Student: The target is a lysozyme from Hyphomicrobiales, possibly just one domain of it: MRKISTEGLALIKQWEGLRLNAYKDAIGVWTIGYGHTNTAGKPFVCEGMTITEKQAEELLRQDLRQFENAVERAVTVSLTNEQFAALVSFCYNVGTDAFCNSTLLKKLNSGEY

The starting minibinder has 63 residues: DEEERRARRLARVLRRFGVDEPDEDLVRRILRNPGPNLAPYIEALSVVGITEEEFWEALREVE

In silico complex, binder last:
């Protein structure tokens, strides 16, 4: 089972940003850490919740596992570590259903681009 | 309203490059901080050979 590289994780941390105190995102969803929400699973986020940076990284790694699996299962071509991280981040942001049905994925797997 | 017009433009560009059916919540989240929030999409598009320049050019044309 492929995991994102240390370099890939650093890029995702950069893209997602770090918040140690729970906040509502642009659409009113309670969020903490590197973008952890209740959709990702436990712990559930509520007003006043606080975590450490170490906890935020653990949550990110935990949350990414399902998307790492989705990308690995869906992509049939070789990916560099950077490319894998980009697709995992994309999948994380759009959701596995959207990723698996995307025209982007179809183009990638066909090699015609 | 201007925010809504920007969201529709971005959604059209995303669909053009293969992000099918981006929902309104996703697009609005991107627009609140476009640099960092677009980076994963730009990097994903580069995997299929669409350059960052092509993405920005398409976005300008829709505006």
């Amino acid at each position: 089972m492929r995991k994102i590289s240390t370099e890939g994780l650093a890029l995702i941390k950069q893209w997602e940003g770090l918040r140690l105190n729970a906040y509502k995102d642009a659409i009113g969803v309670w969020t903490i850490g590197y973008g952890h929400t209740n959709t990702a699973g436990k712990p559930f986020v509520c007003e006043g919740m606080t975590i450490t940076e170490k906890q935020a990284e653990e949550l990110l790694r935990q949350d990414l596992r399902q998307f790492e699996n989705a990308v690995e299962r869906a992509v049939t071509v070789s990916l560099t570590n950077e490319q894998f991280a980009a697709l995992v981040s994309f999948c994380y942001n759009v959701g596995t259903d959207a990723f698996c049905n995307s025209t982007l994925l179809k183009k990638l797997n066909s090699g015609e681009y | 309203d201007e925010e809504e017009r920007r969201a529709r433009r971005l959604a059209r560009v995303l669909r053009r490059f293969g992000v099918d059916e981006p929902d309104e919540d996703l697009v609005r989240r991107i627009l609140r901080n476009p640099g960092p929030n677009l980076a994963p999409y730009i990097e994903a598009l580069s995997v299929v050979g669409i350059t960052e320049e092509e993405f920005w050019e398409a976005l300008r044309e829709v505006e």

What is the site like?

Tutor: It is mostly helical, with adjoining loops, and mixes aromatic, aliphatic and polar side chains. All structures and binding outcomes here are computed predictions, not measurements. Each design is compared with the parent sequence, the best one so far.

Student: Would you expect Glu43→Ala to destabilise the complex?

Tutor: No, it is likely stabilised, and this becomes the parent sequence. The starting binder has no reliable placement, but now Ala43, in its third helix, rests against target Trp15. A small nonpolar group probably suits that ring's surroundings better than a carboxylate.

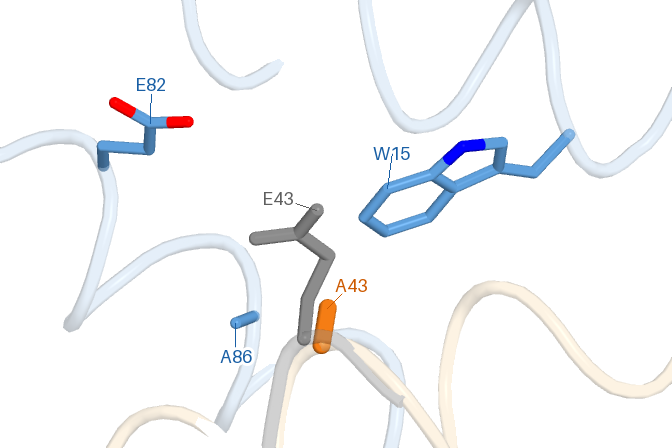
Glu43→Ala, with the old side chain gray, the new one orange, and target Trp15, Glu82 and Ala86 blue. Only one of the repeated predictions is pictured each time, with dashes for its possible hydrogen bonds; the text follows the consensus of the predictions, so the two can differ.

Student: Is Arg29→Pro/Val48→Ile a poorer binder than the parent sequence?

Tutor: No, it is predicted to be about equivalent, so neither substitution is kept. In the second helix, Arg29 grazes target Asn93, whereas proline meets target Val94. In the third, either residue at 48 touches target Leu104, Leu108 and Tyr113. Gains and losses elsewhere may cancel.

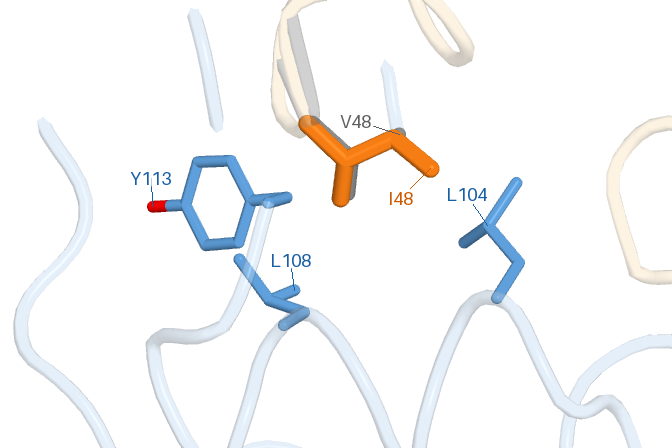
Val48→Ile beside target Leu104, Leu108 and Tyr113.

Student: Would Ala39→Arg/Val48→Ile bind more weakly, or more strongly?

Tutor: More strongly, the prediction says, and both are carried forward. Arg39, in the third helix, lies against target Trp15 as alanine does, and Ile48 keeps valine's partners. Binder Val47 now also reaches target Leu108. Fuller packing may help, but neither substitution can take the credit alone.

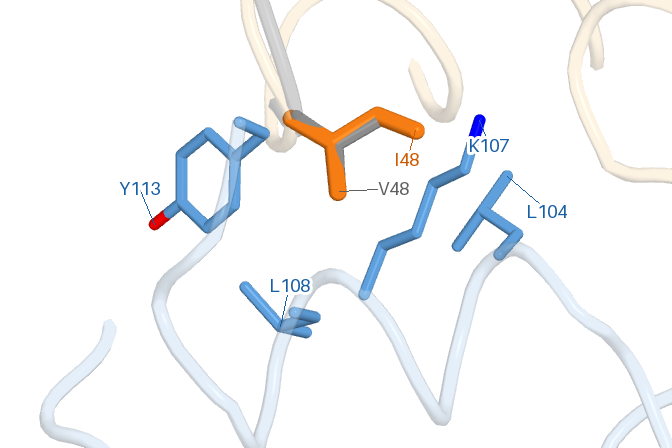
Val48→Ile among target Leu104, Lys107, Leu108 and Tyr113.

Student: True or false: with Arg28→Ser/Tyr41→Phe, the binder no longer binds as well.

Tutor: True, it is predicted to bind less well, so the parent sequence stays. Serine gives up Arg28's contact from the second helix to target Ile27. Phe41, in the third, retains tyrosine's packing against target Phe90, Asn93 and Val94, but binder Leu45 loses target Leu104. Either substitution could be responsible.

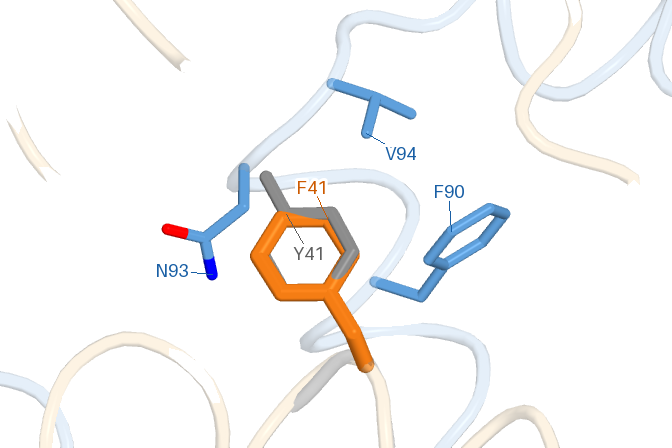
Tyr41→Phe beside target Phe90, Asn93 and Val94.

Student: Does Val47→Asn undermine what the parent sequence does well?

Tutor: Yes, predicted binding falls sharply. Val47, in the third helix, nestles against target Gln83, Leu87 and Leu108. Asparagine keeps Gln83 and hydrogen-bonds to its backbone, but loses both leucines. The new bond apparently cannot repay the cost of putting an amide among hydrocarbon side chains.

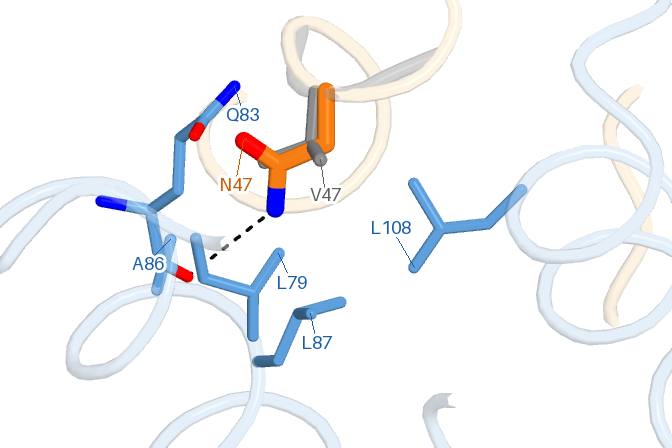
Val47→Asn among target Gln83, Leu87 and Leu108.

Student: Does Ile50→Val impair binding?

Tutor: No, predicted binding is left intact, and the parent sequence stays. Neither residue at this loop position holds a lasting contact with the target, which probably explains the indifference.

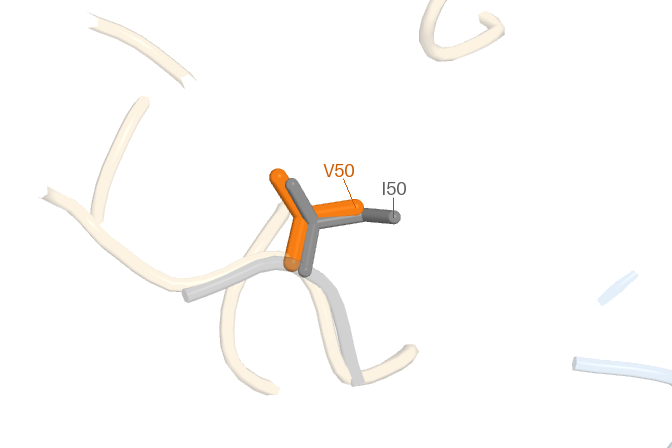
Ile50→Val, with no target residue near enough to draw.

Student: Would you expect Pro40→Gln to destabilise the complex?

Tutor: Yes, it is likely destabilised greatly. Pro40, in the third helix, fits against target Trp15, Ser89 and Asn93. Glutamine keeps Trp15 and hydrogen-bonds to the other two, but the binder shifts. Its Arg39 leaves target Trp15, its Tyr41 leaves target Asn93, and its Asp20 loses a hydrogen bond to the backbone of target Thr103. Accommodating a longer side chain seems to cost the wider fit.

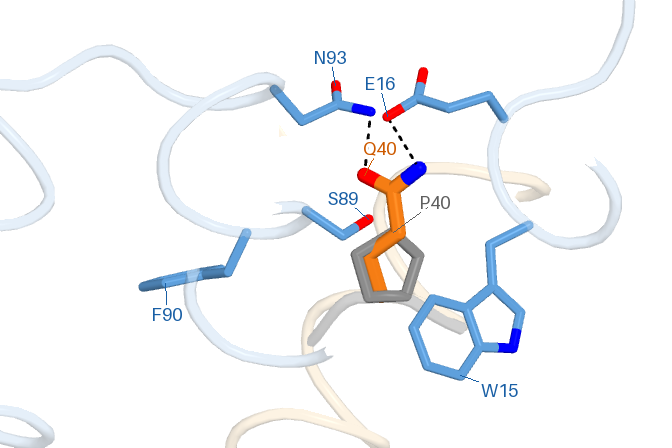
Pro40→Gln beside target Trp15, Ser89 and Asn93.

Student: Is Val19→Lys/Tyr41→Phe a poorer binder?

Tutor: Yes, far poorer by prediction, with no dependable bound arrangement. In the parent sequence, loop residue Val19 and Tyr41 both touch target Phe90. A charge against that ring is plausibly costly, though the lysine never appears without the phenylalanine.

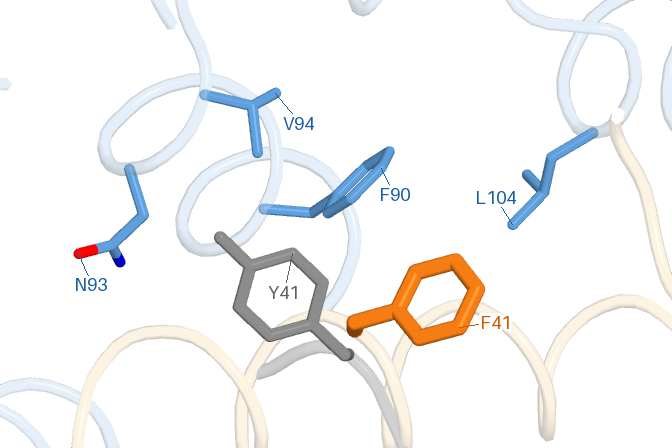
Tyr41→Phe with target Phe90, Asn93, Val94 and Leu104.

Student: Would Pro40→Ile/Val47→Phe bind more weakly, or more strongly?

Tutor: Much more weakly, as modelled. Ile40 trades target Asn93 for Phe90, while Phe47 touches target Gln83 and Ala86 but neither leucine. The binder shifts, gaining some contacts and losing others. Both newcomers are hydrophobic, which suggests that shape matters too.

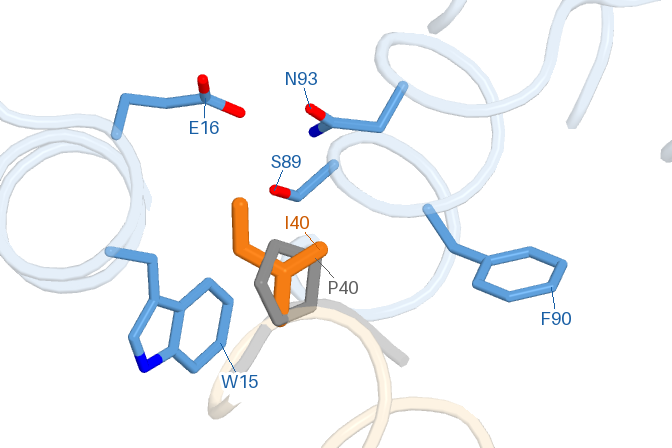
Pro40→Ile near target Trp15, Ser89, Phe90 and Asn93.

Student: True or false: with Val47→Gln, the binder no longer binds as well.

Tutor: True, it is expected to bind far less well, and cannot be placed with confidence. Like asparagine, glutamine brings a polar amide where valine meets target Leu87 and Leu108, probably with the same penalty.

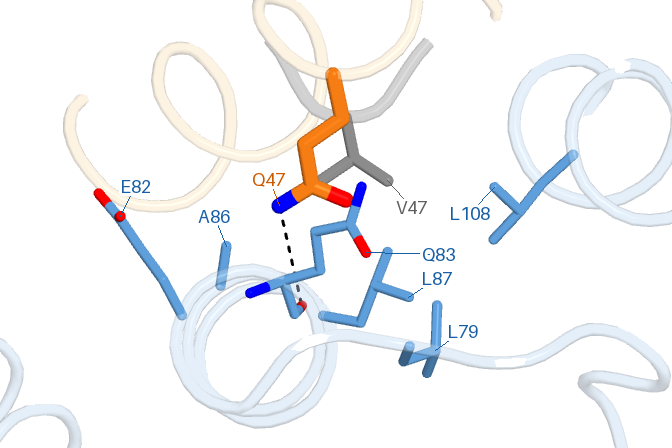
Val47→Gln among target Gln83, Leu87 and Leu108.

Student: Does Ile48→Glu undermine what the parent sequence does well?

Tutor: Yes, severely in the prediction, and no convincing complex emerges. Isoleucine covers target Leu104, Leu108 and Tyr113. A carboxylate there would presumably have to shed water with little compensation.

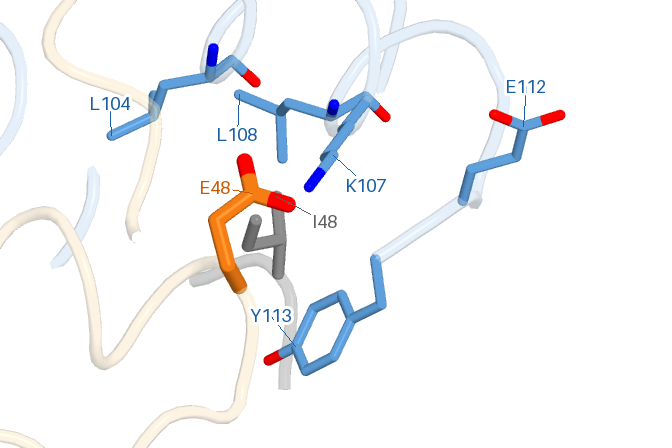
Ile48→Glu near target Leu104, Leu108, Glu112 and Tyr113.

Student: Does Arg16→Asp/Ala43→Met impair binding?

Tutor: Yes, predicted binding is impaired. Arg16, in the first helix, brushes target Lys107, while aspartate finds no stable partner. Ala43 touches target Trp15 and Ala86 in the parent sequence, but methionine keeps only Trp15. Despite new contacts from binder Glu21 and Arg29, the added bulk or the charge reversal may cost more.

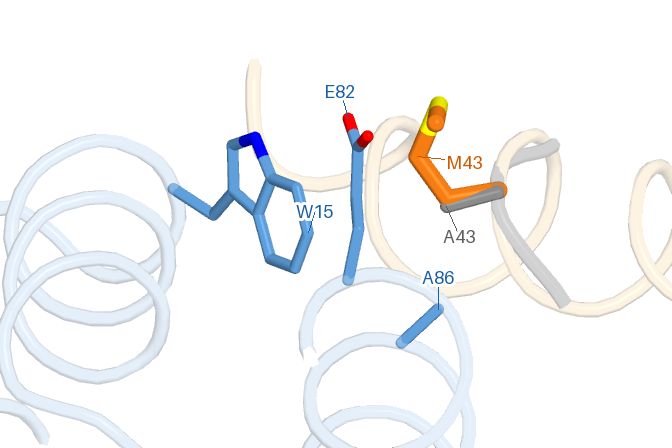
Ala43→Met beside target Trp15, Glu82 and Ala86.

Student: Would you expect Pro36→Asp/Pro40→Tyr to destabilise the complex?

Tutor: Yes, it is likely destabilised. Early in the third helix, Asp36 loses proline's glancing contact with target Trp15. Tyr40 keeps target Asn93 but loses Trp15 and Ser89, and binder Leu26, Tyr41 and Leu45 each drop a contact. The large ring may fit poorly where proline sits.

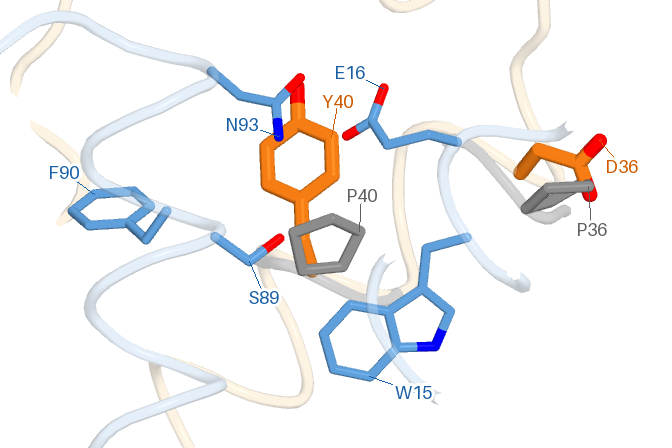
Pro36→Asp/Pro40→Tyr with target Trp15, Ser89 and Asn93.

Student: Is Arg32→Thr/Ile48→Val a poorer binder?

Tutor: No, it is computed to be roughly equivalent, and is not kept. In the second helix, Arg32 leans on target Ala26, which threonine only skims. Val48 retains all of isoleucine's partners, though binder Leu45 and Val47 each lose one. Position 48 seems to accept either branched side chain.

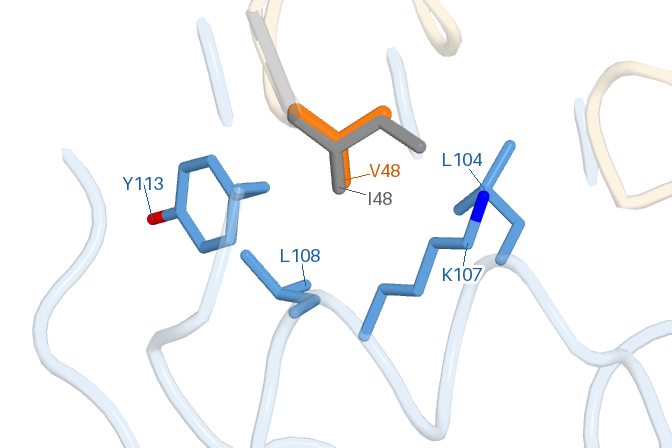
Ile48→Val beside target Leu104, Leu108 and Tyr113.

Student: Would Ala43→Ile/Gly49→Met bind more weakly, or more strongly?

Tutor: Far more weakly is the expectation, and the binder's placement becomes uncertain. Isoleucine may crowd target Trp15 and Ala86, where alanine fits. Loop residue Gly49 only just reaches target Tyr113, but glycine permits backbone turns that methionine resists, so either could contribute.

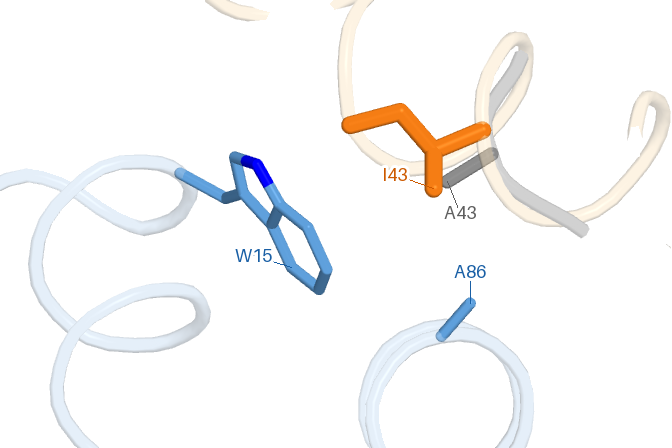
Ala43→Ile beside target Trp15 and Ala86.

Student: True or false: with Asp20→Asn/Arg39→Pro, the binder no longer binds as well.

Tutor: True, predicted binding is much weaker. Loop residue Asp20 touches target Ser102 and hydrogen-bonds to Thr103. Asparagine does likewise, adding a bond to the backbone of target Asn101. Pro39 still meets target Trp15, though binder Leu45 loses target Leu104. These contacts hardly explain so large a drop; the lost charges or backbone strain from proline might.

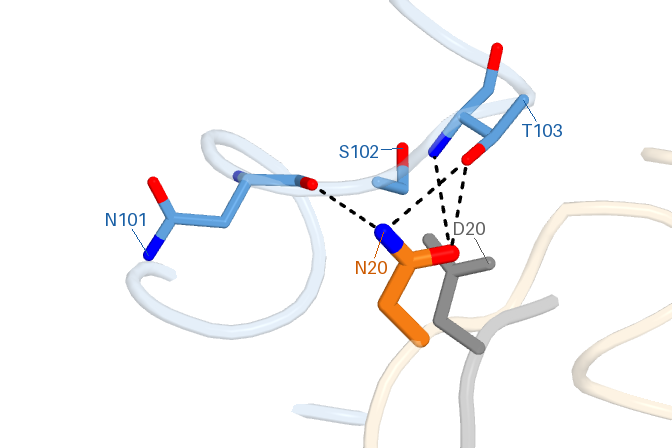
Asp20→Asn beside target Asn101, Ser102 and Thr103.

Student: Does Val19→Met/Val47→Tyr undermine what the parent sequence does well?

Tutor: Yes, modelled binding suffers heavily, leaving no trustworthy arrangement to inspect. Val19 normally meets target Phe90, and Val47 target Gln83, Leu87 and Leu108. The larger replacements may overfill one or both spaces.

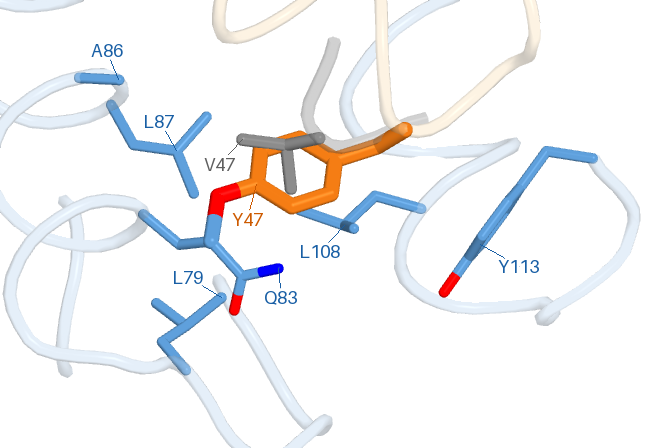
Val47→Tyr among target Gln83, Leu87, Leu108 and Tyr113.

Student: Does Leu45→Phe/Glu54→Arg impair binding?

Tutor: No, it greatly improves predicted binding, and both join the parent sequence. Phe45, in the third helix, lies against target Leu104 as leucine does, perhaps covering it more fully. Position 54, in the fourth, has no persistent target contact either way, though its charge reversal could act indirectly. The contacts do not reveal which matters.

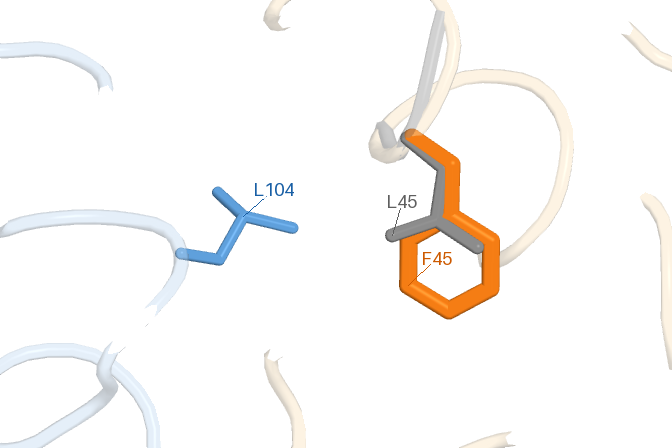
Leu45→Phe beside target Leu104.

Student: Would you expect Pro40→Lys/Trp56→Phe to destabilise the complex?

Tutor: Yes, it is likely far less stable. Lys40 gains a salt bridge to target Glu16 and a hydrogen bond to Asn93, but loses Ser89. Binder Gly18 loses its backbone hydrogen bonds to target Thr103 and Leu104, and binder Arg39 leaves target Trp15. Neither residue at 56, in the fourth helix, steadily touches the target. Lysine may disturb the overall fit, though Phe56 could affect the binder's own fold.

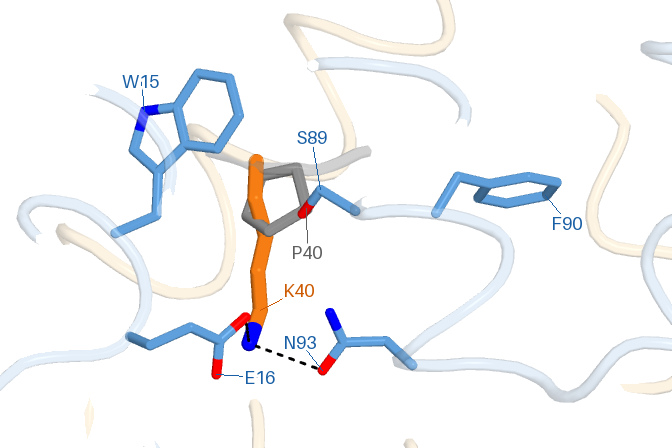
Pro40→Lys near target Trp15, Glu16, Ser89 and Asn93.

Student: Which design is best overall?

Tutor: The one carrying Ala39→Arg/Glu43→Ala/Leu45→Phe/Val48→Ile/Glu54→Arg, which has a confidently modelled interface and is predicted to bind far better than the start: DEEERRARRLARVLRRFGVDEPDEDLVRRILRNPGPNLRPYIAAFSVIGITEERFWEALREVE

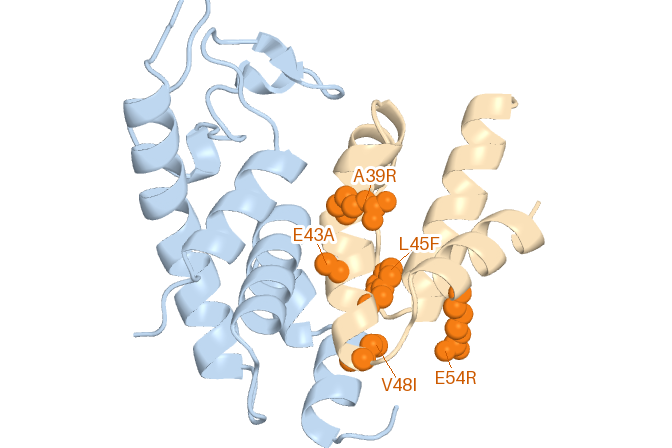
The final complex, with the target pale blue, the binder pale orange and side chains that differ from the start as orange spheres.

Student: What does this target want from a binder?

Tutor: The predictions favor a closely fitting, largely nonpolar face on the third helix. That means compact Pro40 and small Ala43 against target Trp15, Tyr41 and Ala44 against target Phe90, and Val47 against target Leu87 and Leu108. Isoleucine or valine at 48 covers target Leu104, Leu108 and Tyr113. Phe45 is favored together with Arg54, and Arg39 together with Ile48.

Alongside that helix, the binder's loop supplies Val19 against target Phe90 and hydrogen bonds from Gly18 and Asp20 around target Thr103, while its second helix meets target Ala26, Ile27 and Val94.

The predictions disfavor amides at 47, glutamate at 43 or 48, and glutamine at 40. Designs with other replacements at 40, or more bulk at 19, 43 or 47, also fare poorly, though that evidence comes from paired substitutions. Here, preserving the overall nonpolar fit appears to be worth more than adding a hydrogen bond or salt bridge.